Researcher: A loop phenylalanine stands out at this site on FeoA, an iron transport protein from Bacillota.

The target sequence is: MTLSTLKKGESALILDFKDLSDSFSRRLYDVGISIGSEVTMLNILNFGQLFYISIDDVDFCIRKQDAKRITVEKI

The starting nanobody is: QVQLVESGGGSVQAGGSLRLSCAASGSFFEVLTMGWYRQAPGKQRELVAAINDGGEIRYADFVKGRFTISRDNAKNTVYLQMNSLKPEDTAVYYCKALTLPADNPYTYSIYWGQGTQVTVSS

How do they meet?

Modeller: Every structure and outcome here comes from prediction, with no measurement of binding behind it. Numbering each chain sequentially, that phenylalanine is target F47, surrounded by binder T33, A50, N52, E56 and R58. Beside it, target N46 hydrogen-bonds with binder T33 and D53. Binder E30 forms a salt bridge with target R63, while CDR3 residues Y106 and Y108 meet the target strand carrying C61.

Researcher: What happens with T33->Q in CDR1 and G54->Y in CDR2?

Modeller: This variant is predicted to bind better and becomes the parent sequence. Q33 preserves threonine's hydrogen bond to target N46 and contact with F47, and also rests against N46. Y54 reaches target Q49, where glycine has no lasting contact. Binder N52 gains target N46 as L32 loses it, and Y106 trades target V31 for R27. The longer side chains probably cover the loop more fully, though neither swap can be credited alone.

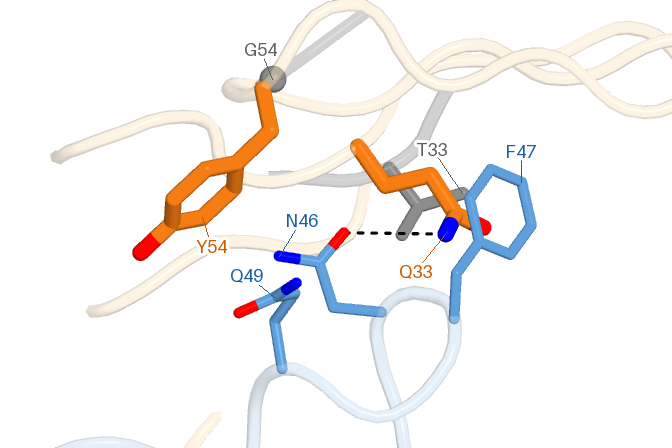
T33->Q and G54->Y, with old side chains gray, new ones orange, and target N46, F47 and Q49 blue. Here and below, any dashes link polar atoms that lie close in one sampled model; the description keeps to bonds found in a majority of the models.

Researcher: And Y54->L, with L98->E in CDR3?

Modeller: That is expected to be a much weaker binder, so the parent sequence stays. L54 still meets target Q49, but E98 only grazes target N46, which leucine lies against. Binder Q33 loses its hydrogen bond and packing with N46, while N52 gains a hydrogen bond there. A carboxylate may be poorly suited to this close-packed spot.

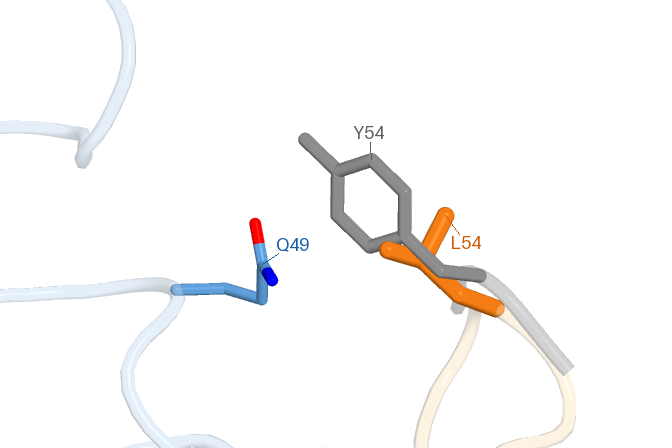
Y54->L beside target Q49.

Researcher: How about the binder's V31->I in CDR1 and S109->N in CDR3?

Modeller: The variant is predicted to bind better, and both swaps carry forward. Neither position steadily touches the target, before or after. Binder Y106 regains contact with the target's V31, so the benefit may be indirect, through the positioning of the loops.

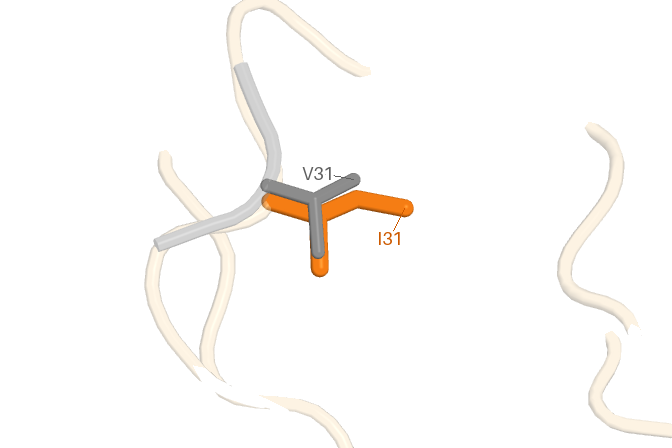
Binder V31->I, with no target residue near enough to draw.

Researcher: What about Y54->V with L98->Y?

Modeller: It is predicted to bind far worse, and neither swap stays. In the parent sequence, Y54 meets target Q49 and L98 meets target N46. The variant has no reliable placement, so its contacts are unknown. Crowding by the larger tyrosine is one possibility, and valine's short reach is another.

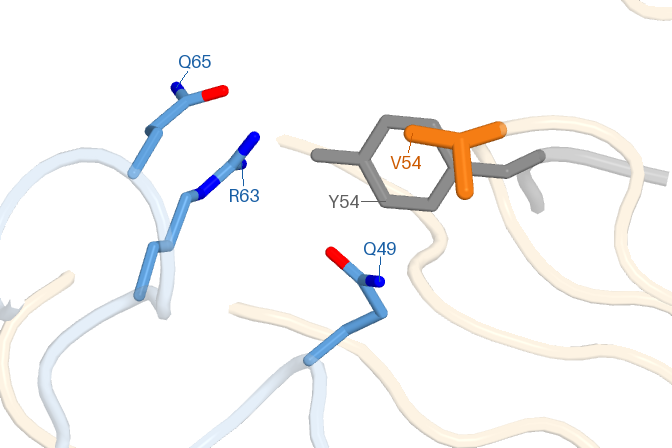
Y54->V with target Q49, R63 and Q65.

Researcher: Suppose we take L32->F in CDR1 and A50->S in CDR2?

Modeller: A much weaker binder is expected, and the pair is dropped. F32 keeps leucine's contact with target L50 and adds N46, but S50 hardly touches target F47, which alanine sits against. A hydroxyl may suit that aromatic ring less than a plain methyl does, although the bulk of F32 could also be responsible.

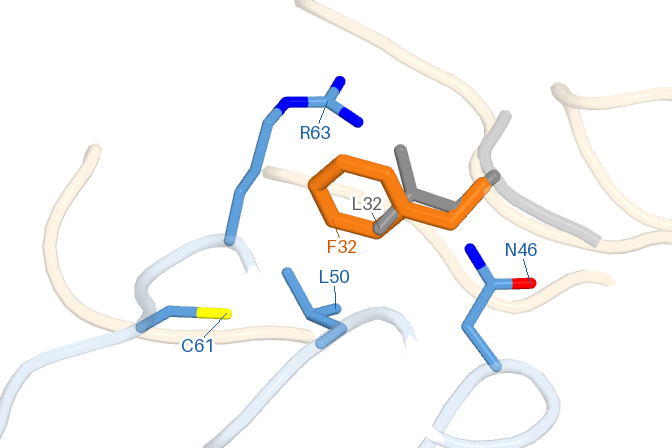
L32->F with target N46, L50, C61 and R63.

Researcher: What do T99->V and P105->E do in CDR3?

Modeller: Together they are expected to make a stronger binder, and they join the parent sequence. Neither the old nor the new residues have persistent target contacts, so the interface doesn't explain the gain. Replacing proline frees the backbone, which might help the loop settle.

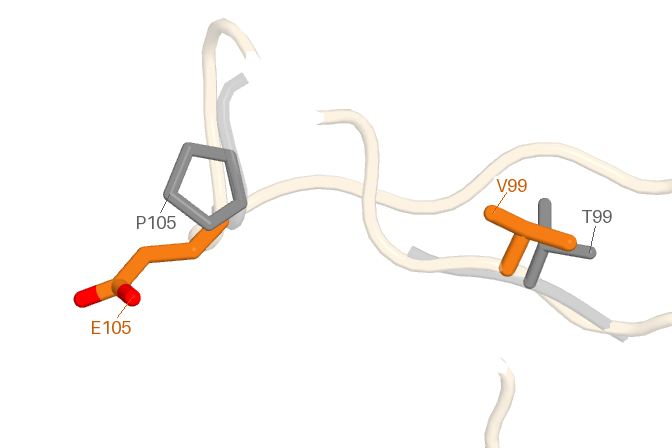
T99->V and P105->E, with no target residue within drawing range.

Researcher: And L100->I with Y108->H, in the same loop?

Modeller: This variant is predicted to bind much worse and is set aside. L100 brushes target L50 and R63, whereas I100 brushes only R63. H108 retains tyrosine's partners, target L45, Y52 and C61, but a smaller, more polar ring may cover that largely hydrophobic patch less well. Binder E56 also loses a hydrogen bond that the parent sequence makes to target Q49.

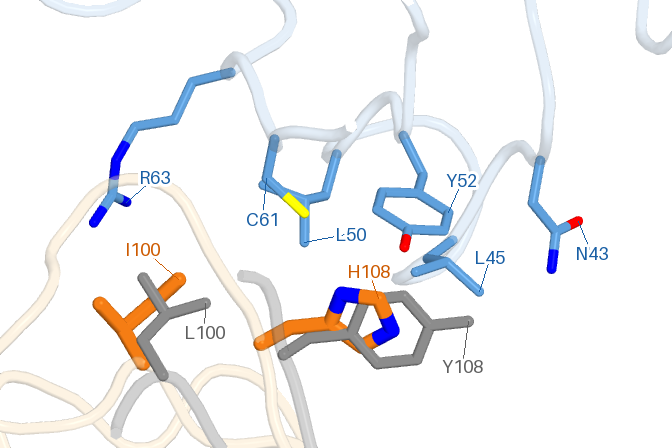
L100->I and Y108->H with target L45, L50, Y52, C61 and R63.

Researcher: How does E56->Y in CDR2 fare alongside Y106->M in CDR3?

Modeller: It is expected to be a weaker binder, so the parent sequence stands. Y56 stays against target F47 but lacks glutamate's hydrogen bond to Q49. Y106 lies against target D30 and V31, hydrogen-bonds to D30 and pairs its backbone with that of C61; M106 simply touches target F60. Lost hydrogen bonds at either position could account for the decline.

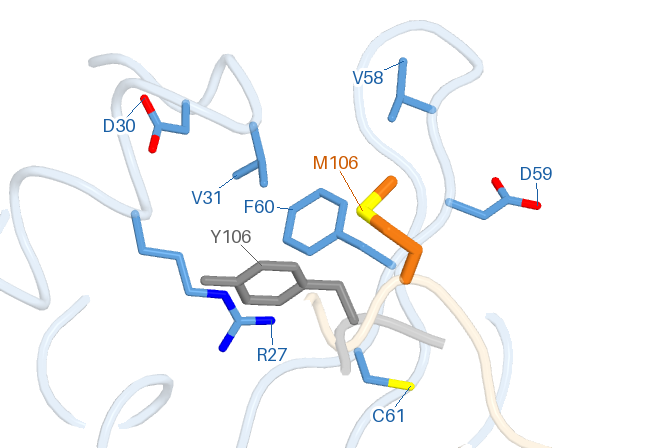
Y106->M with target R27, D30, V31, F60 and C61.

Researcher: What about N52->L alone, in CDR2?

Modeller: That variant is predicted to bind far worse and is not kept. Binder N52 nestles against target N46 and F47, while with leucine the complex cannot be modelled with confidence. The two side chains are similar in size, which suggests that the flat, polar amide matters, either to the interface or to the shape of CDR2.

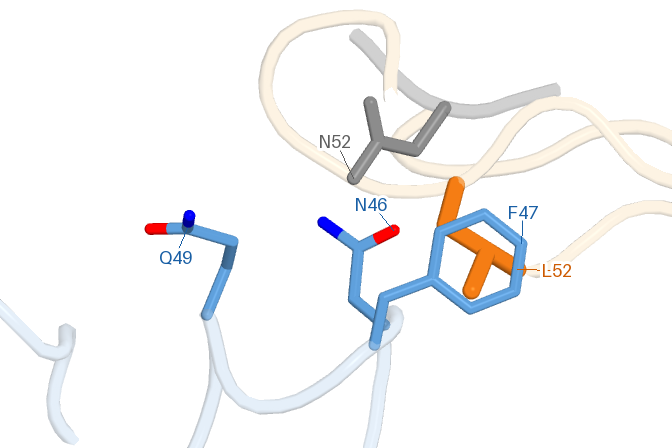
N52->L overlaid on the parent sequence's pose, with target N46, F47 and Q49.

Researcher: And L32->F paired with R58->G in CDR2?

Modeller: The prediction is for a much weaker binder, leaving the parent sequence in place. There, L32 touches target L50 and R58 lies against target F47, but the variant's position is too uncertain to read contacts from. Glycine presumably removes one wall around F47, though F32 may contribute too.

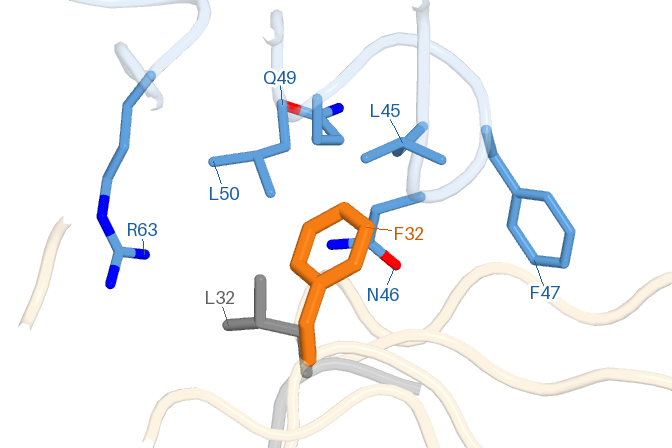
L32->F superimposed on the parent sequence's pose, with target N46, F47, L50 and R63.

Researcher: What comes of L32->R with L100->F?

Modeller: It is predicted to bind much worse, and both swaps are discarded. R32 still touches target L50 but brings a positive charge close to target R63. F100 settles against target L50 and C61, where leucine makes only glancing contacts, and binder Y106 gains target F60. Charge repulsion plausibly outweighs the added packing.

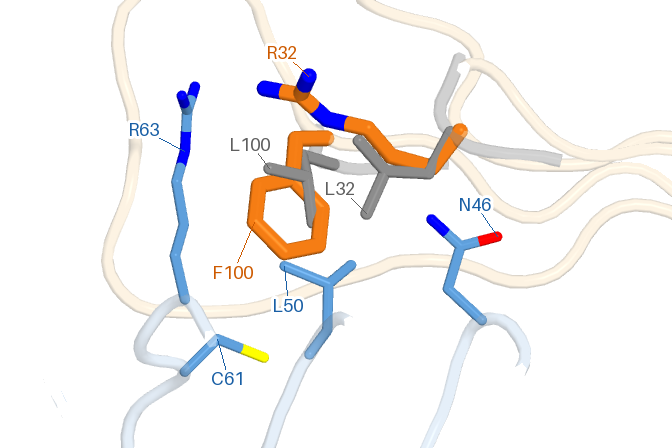
L32->R and L100->F with target N46, L50, C61 and R63.

Researcher: And L98->D together with Y106->R, in CDR3?

Modeller: This variant is expected to be a far weaker binder, so the parent sequence is unchanged. Binder L98 rests on target N46, and Y106 spans target D30, V31 and C61, but no dependable arrangement emerges to show what their replacements touch. Both swaps put a charge where a neutral side chain fits closely, and either could be the cause.

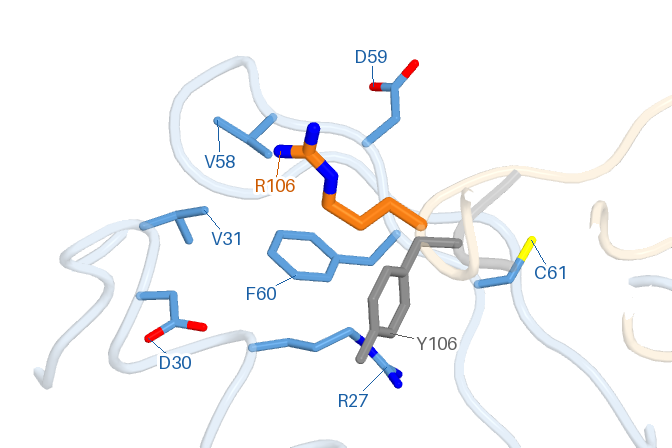
Y106->R with target R27, D30, V31, F60 and C61.

Researcher: How about A50->M and Y54->I, both in CDR2?

Modeller: A weaker binder is expected, so neither carries forward. M50 still meets target F47, and I54 still meets target Q49. However, the hydrogen bonds from binder Q33 to target N46 and from binder E56 to target Q49 disappear, while N52 gains one to N46. The new shapes may shift the target loop against its polar partners.

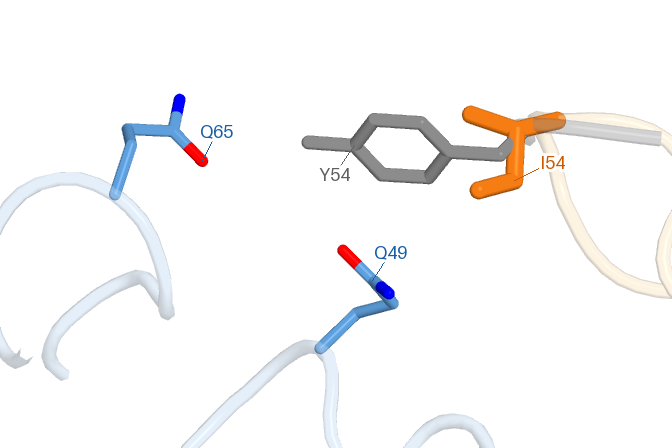
Y54->I with target Q49 and Q65.

Researcher: What does L32->I do by itself?

Modeller: The variant is predicted to bind worse, and leucine stays. The side chain's contact moves from target L50 to N46, and binder N52 gains a hydrogen bond to N46. Isoleucine differs only in where it branches, so leucine's shape seems the better match for the hydrophobic L50.

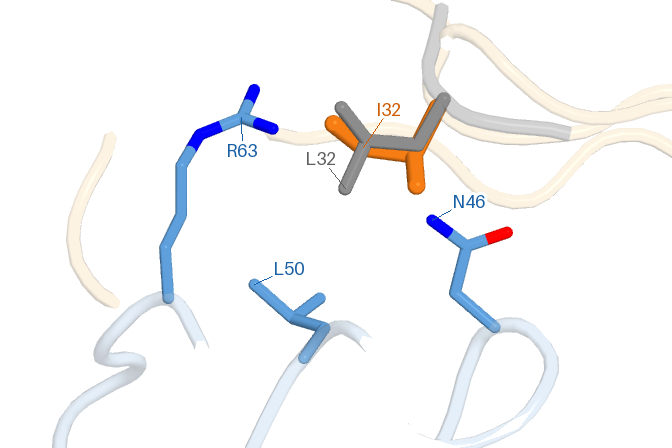
L32->I with target N46, L50 and R63.

Researcher: And P101->N in CDR3?

Modeller: This is expected to be a stronger binder and becomes the parent sequence. Neither proline nor asparagine holds a contact with the target, so the contacts offer no explanation. An effect on the loop's backbone is possible.

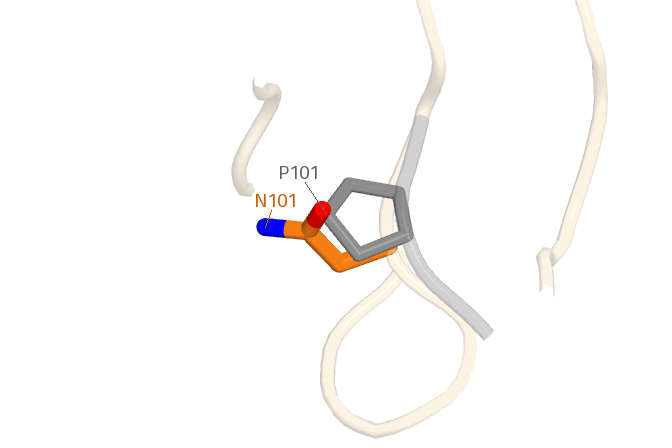
P101->N, with no target residue close enough to show.

Researcher: What about A50->V in CDR2?

Modeller: It is predicted to bind far worse, so alanine remains. V50 touches target F47 as alanine does, but binder Q33 loses its contact with that ring. Size alone seems an incomplete explanation, since the variant with the larger methionine suffers less. Valine branches right beside the backbone and may be less able to bend out of the way.

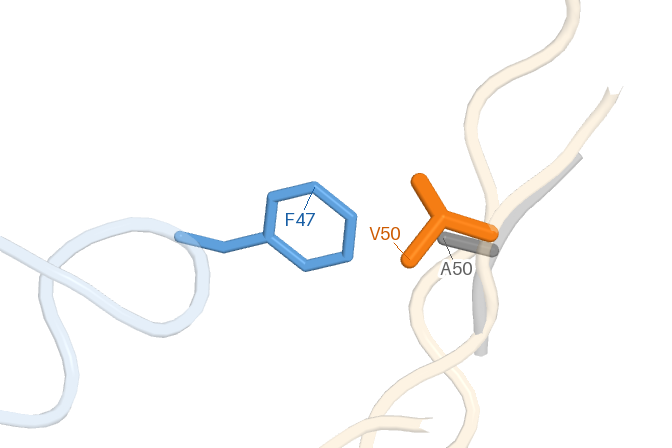
A50->V beside target F47.

Researcher: Which design comes out best overall?

Modeller: The one combining V31->I, T33->Q, G54->Y, T99->V, P101->N, P105->E and S109->N. It is predicted to bind far better than the starting nanobody, with a confidently modelled interface.

Its sequence is: QVQLVESGGGSVQAGGSLRLSCAASGSFFEILQMGWYRQAPGKQRELVAAINDYGEIRYADFVKGRFTISRDNAKNTVYLQMNSLKPEDTAVYYCKALVLNADNEYTYNIYWGQGTQVTVSS

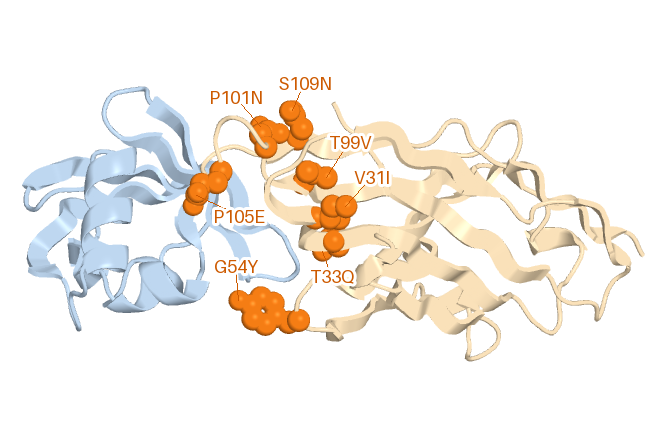
The whole final complex, with the target pale blue, the binder pale orange and side chains that differ from the start as orange spheres.

Researcher: So what does this target want from a binder?

Modeller: The predictions favor a close fit around the target loop holding N46, F47 and Q49. That means a small alanine at binder position 50, an amide at 52, and hydrogen-bonding partners in Q33, D53 and E56, with R58 against F47, Y54 against Q49 and leucine at 98 against L45 and N46. Nearby, they favor binder L32 on target L50, acidic E30 opposite target R63, and two tyrosines: Y108 over target L45, Y52 and C61, and Y106 linking the target's helix at D30 to its strand at C61.

Single swaps argue against valine at 50, leucine at 52 and isoleucine at 32. Paired swaps suggest, less certainly, avoiding charge or aromatic bulk at 32 and 98, glycine at 58, and replacements for the interface tyrosines. With those contacts preserved, the predictions favor exploring loop positions that don't touch the target, especially in CDR3.